Q: The target is the ADP-ribose pyrophosphatase YjhB, a NUDIX protein from Haloarculaceae.

Target sequence: MVEFHVSKPTVNPTTSDPVTGGRLRSGAKALIRSSDLVLLVKEHHADGTPFWTLPGGGIQAGEDDREALERELAEELGCRSVIRGPVATVYYAHHSCSQTLSAYRVFGCQLLDQPTPNAAEGIQTARWVRPESPPAQTLPQVRWVLRTHYW

Starting minibinder: FEKAFLELDLKDSPFPEEEREEIQEDFEEVQESSENSEEAQKKAIRKLIKKLKKKKEELEEELEESEEDDEEIKSKINFIQFLIDVLETMIQ

Here is the predicted structure of the unmutated complex.
């Protein structure tokens, strides 16, 4: 199975987190709607294989999930944004990697500027797509988000 | 609670393949319930937590009855506890 990756692992695990004795890695992703379209970004794996995903990334020390998402949208797309409420969470559980749970909250968002994909941040391009017919190579987790949220 | 998608990596599971497939099927039911409603998924998660806690208790009894320090049973208990922790995180 293909997992939903977040690029910045700055998680501070604690023993009070639900994952006992393990690590919790946190990130945020943006579900951005314009009319009946949703914004996806195209990235590529280390081997050059392309994939489509939601914009966003990992939470850094000293910021909360909304602050992280605002920073990521500015970095990846050059956009100011309004972060709305959470709509879903995507989890990936790694037992073999020190019992790590990766959790990425998906927020409804509005962009206040036109998106300009930033190749230096790994964003090859951005596309407005119909949520019911996303491009080929859209990650399964993203297909699930689009299928279960008609925002 | 928000609807959730879980991808579970069972690669290093201490359980034999048949039991790993059963665990995977149980988690797939949790995933499929996300297609219905938030309440349906939450209910499926709670049901699976109860099932896993019962399995953990059975393994703990098996460990107490062991004549030696059985590392295989301990590894299974630890794995089940991780799955419980994941599910409890998802319903918070």
């Amino acid at each position: 199975m293909v997992e939903f990756h977040v690029s910045k692992p700055t998680v501070n695990p604690t023993t009070s987190d639900p994952v006992t004795g393990g690590r919790l890695r946190s990130g945020a992703k943006a579900l951005i709607r314009s009319s009946d379209l949703v914004l996806l970004v195209k990235e590529h794996h280390a081997d050059g294989t392309p994939f489509w995903t939601l914009p966003g990334g990992g939470i850094q020390a000293g910021e909360d999930d909304r602050e992280a998402l605002e920073r990521e949208l500015a970095e990846e797309l050059g956009c100011r944004s309004v972060i709305r409420g959470p709509v879903a969470t995507v989890y990936y559980a790694h037992h073999s990697c020190s019992q790590t749970l990766s959790a990425y909250r998906v927020f409804g968002c509005q962009l206040l500027d036109q998106p300009t994909p930033n190749a230096a941040e790994g964003i090859q391009t951005a596309r407005w797509v119909r949520p019911e017919s996303p491009p080929a190579q859209t990650l399964p987790q993203v297909r699930w988000v689009l299928r279960t949220h008609y925002w | 609670f928000e609807k959730a998608f879980l991808e579970l990596d069972l690669k290093d599971s201490p359980f034999p393949e048949e039991e790993r497939e059963e665990i995977q099927e149980d988690f797939e039911e949790v995933q499929e319930s996300s297609e219905n409603s938030e309440e349906a998924q939450k209910k499926a998660i709670r049901k699976l937590i109860k099932k896993l806690k019962k399995k953990k208790e059975e393994l703990e009894e098996e460990l107490e009855e062991s004549e030696e320090d059985d590392e295989e049973i301990k590894s299974k208990i630890n794995f089940i506890q991780f799955l419980i922790d994941v599910l409890e995180t998802m319903i918070q």

Every structure and binding outcome here comes from computational prediction rather than measurement. In the first round, what does F5Y do?

A: It is predicted to be beneficial and becomes the baseline. Position 5 lies on the binder's strand, whose backbone hydrogen bonds to target T89 and Y91. Either ring rests against target V90, Q141 and W144. The added hydroxyl may suit these partly polar surroundings, but the unchanged contacts don't explain the gain.

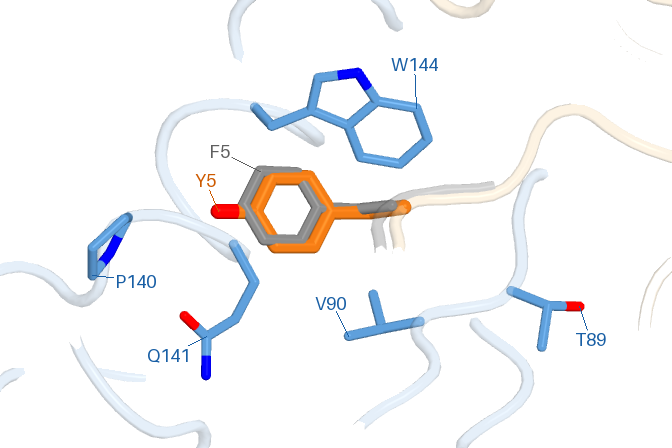
F5Y, with the old side chain in gray, the new one in orange, and target T89, V90, Q141 and W144 in blue. Here and below, any dashes link polar atoms that lie close in one sampled model; the description keeps to bonds found in a majority of the models.

Q: What about F82W, on the binder's third helix?

A: This design is predicted to bind better, so the edit stays. Tryptophan keeps phenylalanine's contacts with target A93, H94, H95 and Q99, and adds a hydrogen bond to the Q99 backbone. Its ring NH, a donor that phenylalanine lacks, plausibly helps.

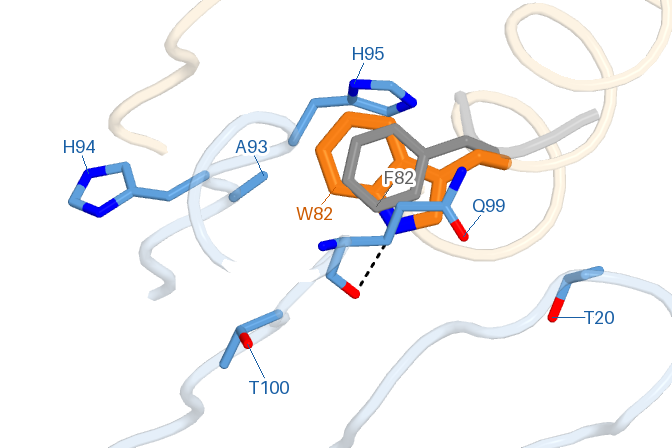
F82W beside target A93, H94, H95 and Q99.

Q: And E7W, on the strand?

A: It is predicted to be strongly deleterious and is dropped. Tryptophan retains the backbone bonds to target Y91 and A93 and the contact with Y92, and also reaches P140. However, the binder shifts, separating its A4 from target Y91 and its S34 from target W144. Accommodating the bulky ring probably disturbs the fit elsewhere.

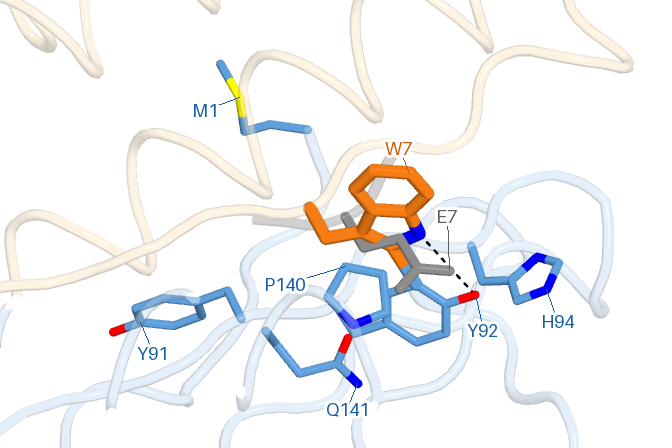
E7W with target Y91, Y92 and P140.

Q: How does E7K compare with the baseline?

A: It is predicted to be neutral, so glutamate remains. Lysine makes the same backbone bonds and also lies against target Y92. Elsewhere, binder N78 gains a hydrogen bond to target Q99, while binder D9 loses its packing against target H94. Charge seems to matter little at position 7.

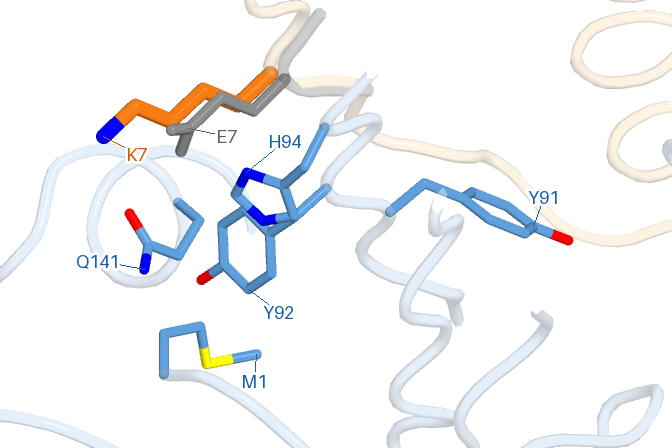
E7K with target Y91, Y92 and H94.

Q: What happens with A4K/S34E/E35R, spanning the strand and first helix?

A: Predicted binding is far worse, and the baseline stands. Lysine touches target Y91 as alanine did. Binder E34 keeps serine's contacts with target W144 and forms a salt bridge to target R147, but E35R replaces the existing bridge to R147 with a close pairing of positive charges. Binder D12 also loses its bond to the target S96 backbone. Repulsion is a plausible cause, though the longer residue at position 4 could contribute.

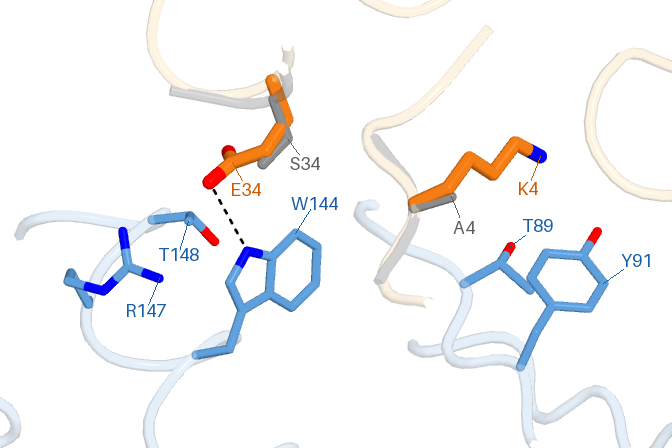
S34E and A4K near target Y91, W144 and R147, with the old binder laid onto the new pose.

Q: What does A4Y do alone?

A: The edit is predicted to be strongly deleterious, so alanine stays. Tyrosine reaches target T89 as well as Y91, and hydrogen bonds appear elsewhere, but binder D12 loses its bonds to target H95 and S96. A large side chain here may unsettle the loop beyond the strand's other end.

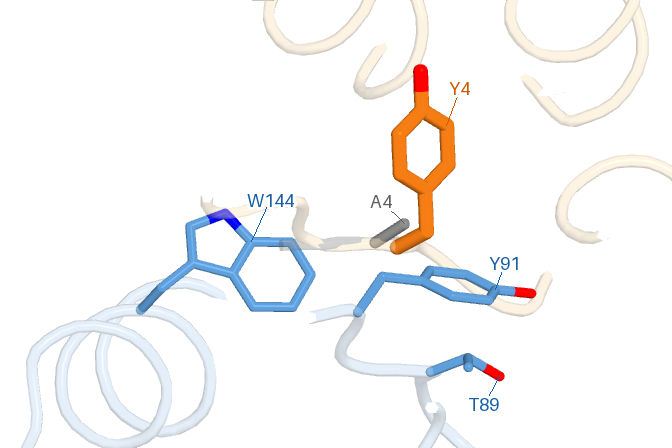
A4Y beside target T89, Y91 and W144.

Q: How does the round with Y5I/D12T/Q31V/Q81Y go?

A: That variant is predicted to bind far worse and is discarded. It cannot be placed reliably on the target, so its contacts are unknown. The edits remove binder Y5's ring, which lay against target W144, and replace binder D12, which bonded to target H95 and S96. Binder Q31 and Q81 were peripheral, making the first two edits likelier suspects, but none is isolated.

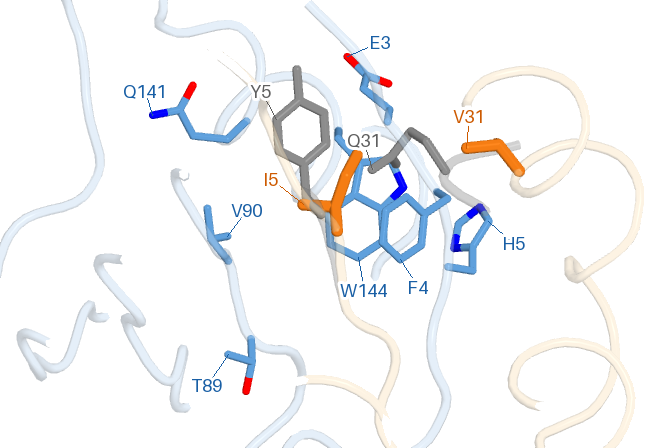
Y5I and Q31V with target V90, Q141 and W144.

Q: And E2L/E7Q/D85N?

A: Together they are predicted to be beneficial, giving a new baseline. In the binder's opening loop, L2 gives up glutamate's salt bridge to target R105 and hydrogen bond to target T89, instead nestling against target P86, V87, A88 and R105. Leucine may suit that largely nonpolar patch. Binder Q7 keeps the strand pairing and adds a bond to the target V2 backbone, while binder Y5 now reaches target P140. Position 85 still only grazes target T20. Each edit removes a negative charge, but their contributions can't be separated.

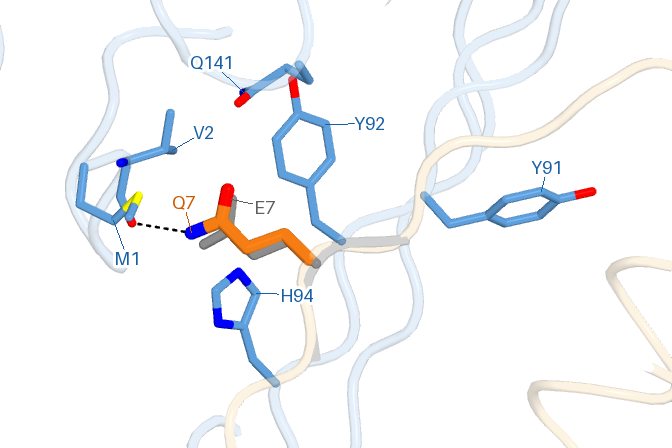
E7Q with target V2, Y91 and Y92.

Q: What comes of D12N/S34V/F79N/W82D?

A: The combination is predicted to be strongly deleterious and is not kept. No dependable bound structure emerges. In the baseline, binder D12, F79 and W82 all meet target H95, and binder S34 bonds to target W144. Replacing both aromatic rings with small polar groups probably strips away useful packing, although the other edits may matter too.

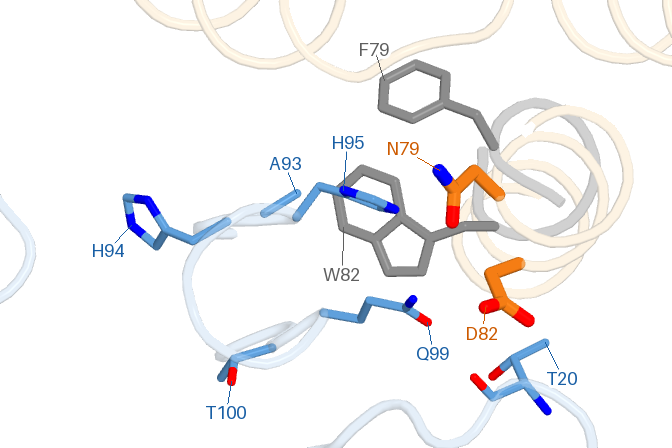
W82D and F79N near target H94, H95 and Q99, with the variant laid onto the earlier design's pose.

Q: How about T89M/M90I, near the end of the binder's third helix?

A: The pair is predicted to bind worse, leaving the baseline unchanged. Binder position 89 still meets target L101, and position 90 still meets target Y91, but binder V86 loses contact with L101. Both replacements are hydrophobic, so the difficulty may be their shape.

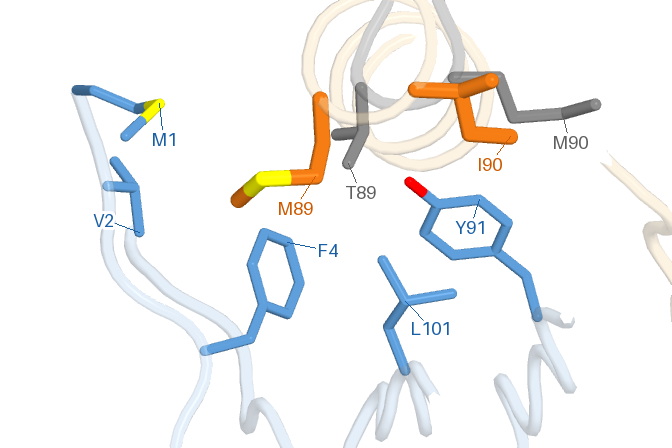
T89M and M90I beside target Y91 and L101.

Q: What is the outcome for K3R/Q31N/S34G/T89H?

A: Predicted binding improves, and all four edits carry forward. Binder R3 keeps lysine's contacts and adds a hydrogen bond to the target T148 backbone. Position 31, previously marginal, now bonds through its backbone to target W144. Glycine at 34 gives up serine's bond to W144, while binder E35 settles against target W144 and T148, perhaps using the freed room. Binder H89 spans target Y91 and L101, where threonine met only L101. The set gains overall even though binder Y5 loses target V90 and binder D12 loses target H95.

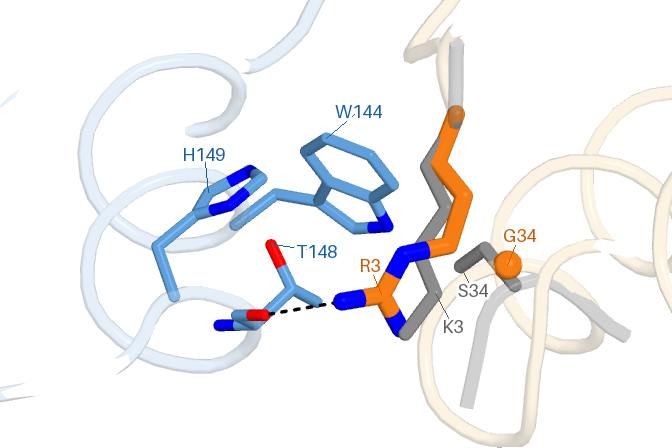
K3R and S34G with target W144, T148 and H149.

Q: And the round with A4S/L10I?

A: It is predicted to be beneficial and becomes the baseline. Serine touches target T89 and Y91, as alanine did. In the loop after the strand, isoleucine just brushes target H95, where leucine had no stable contact. Binder D12 regains its bonds to target H95 and S96, though binder N85 loses a bond to target V19 and binder V86 parts from target L101. A better seated loop could explain the gain, with either edit responsible.

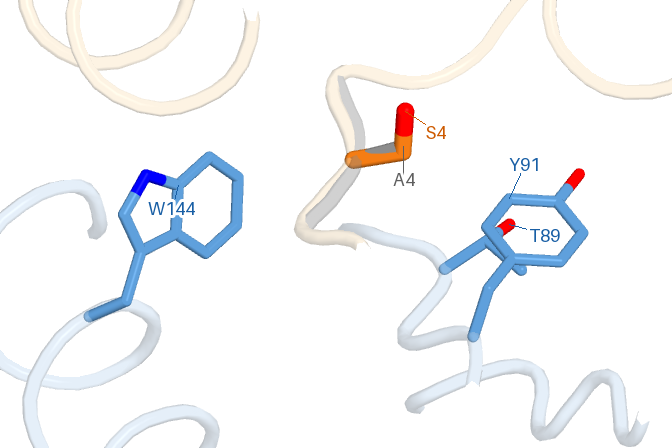
A4S beside target T89, Y91 and W144.

Q: What do the strand edits Y5F/L8K do?

A: They are predicted to be strongly deleterious and are rejected, with the binder's placement left uncertain. In the baseline, binder Y5 sits against target P140, Q141 and W144, while binder L8 hardly reaches target A93. Phenylalanine at 5 supported an interface in the starting design, so suspicion leans toward L8K, which might disrupt the binder's own hydrophobic packing. That remains an inference.

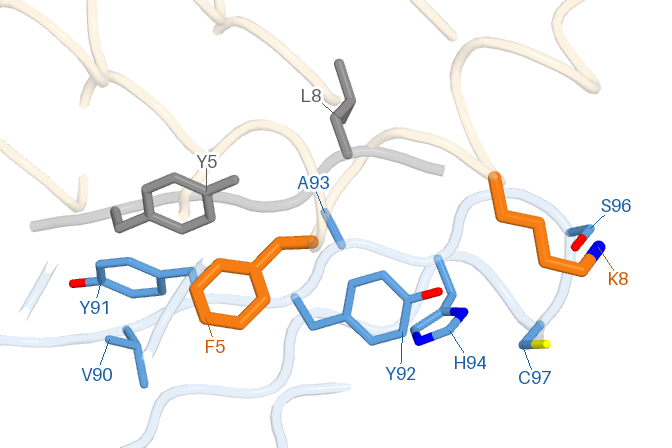
Y5F and L8K near target V90, Y91, Y92 and A93, with the variant laid onto the earlier design's pose.

Q: How does L6F/W82F fare?

A: It is predicted to bind far worse, so neither edit stays. Binder L6 lay along target Y91, Y92 and A93, whereas F6 meets only Y91. Binder F82 picks up target T20 but loses H94, H95 and the bond to the Q99 backbone. Binder D12 also loses its bond to target S96, and new contacts elsewhere apparently don't compensate.

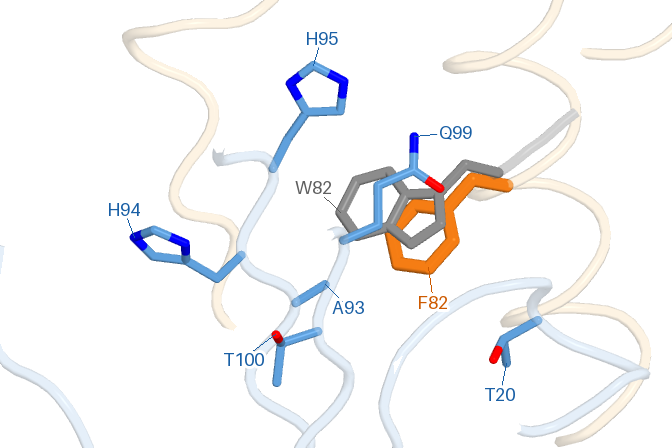
W82F with target T20, H94, H95 and Q99.

Q: And L6I/D12G/W82F?

A: This set is predicted to be neutral, and the baseline holds. Binder I6 keeps target Y91 and Y92 but loses A93. Binder F82 lacks tryptophan's hydrogen bond, yet stays against target A93, H94, H95 and Q99. Glycine at 12 forfeits aspartate's bonds, possibly offset by new contacts from the third helix to target T20, Q99 and L101. Since W82F is tolerated here, L6F looks the likelier problem in the previous round, though D12G complicates the comparison.

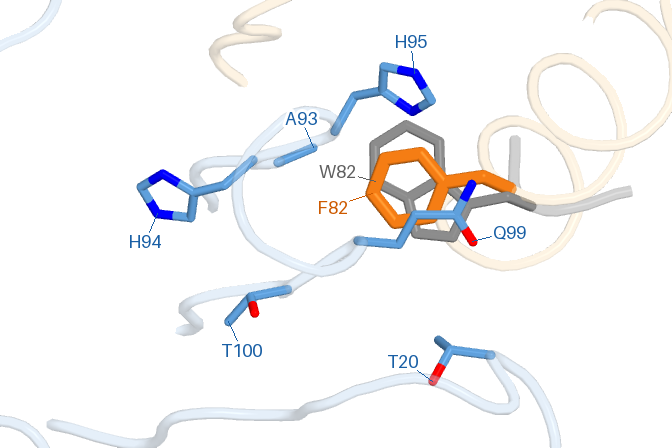
W82F with target A93, H94, H95 and Q99.

Q: Which design is best overall?

A: The baseline reached with A4S/L10I. It carries E2L/K3R/A4S/F5Y/E7Q/L10I/Q31N/S34G/F82W/D85N/T89H and is predicted to bind far better than the start, with a confidently modelled interface.

Its sequence: FLRSYLQLDIKDSPFPEEEREEIQEDFEEVNESGENSEEAQKKAIRKLIKKLKKKKEELEEELEESEEDDEEIKSKINFIQWLINVLEHMIQ

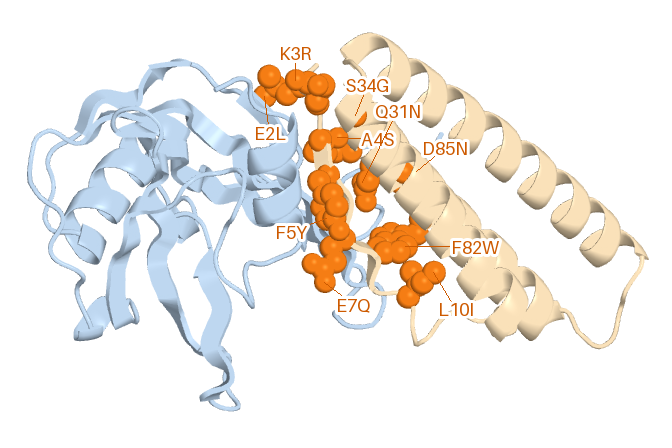
The final complex, with the target in pale blue, the binder in pale orange, and side chains that differ from the start as orange spheres.

Q: What does this target want from a binder?

A: The predictions favor a strand whose backbone pairs with the target from T89 to H95, through binder positions 3, 5, 7 and 9. They prefer a small residue at 4, tyrosine at 5 against target Q141 and W144, an aliphatic residue at 6, and a flexible polar one at 7. Beside the strand, they favor an aromatic at 82 against target H95 and Q99, preferably tryptophan. Leucine at 2, arginine at 3 and histidine at 89 are supported only as parts of combined edits, as is keeping an acid at 35 opposite target R147. Binder D12's hydrogen bonds appear useful but replaceable.

The clearest things to avoid are large rings at 4 and 7. Combined edits also argue, less directly, against a ring at 6, positive charge at 8 or 35, and removing the aromatics at 5, 79 and 82.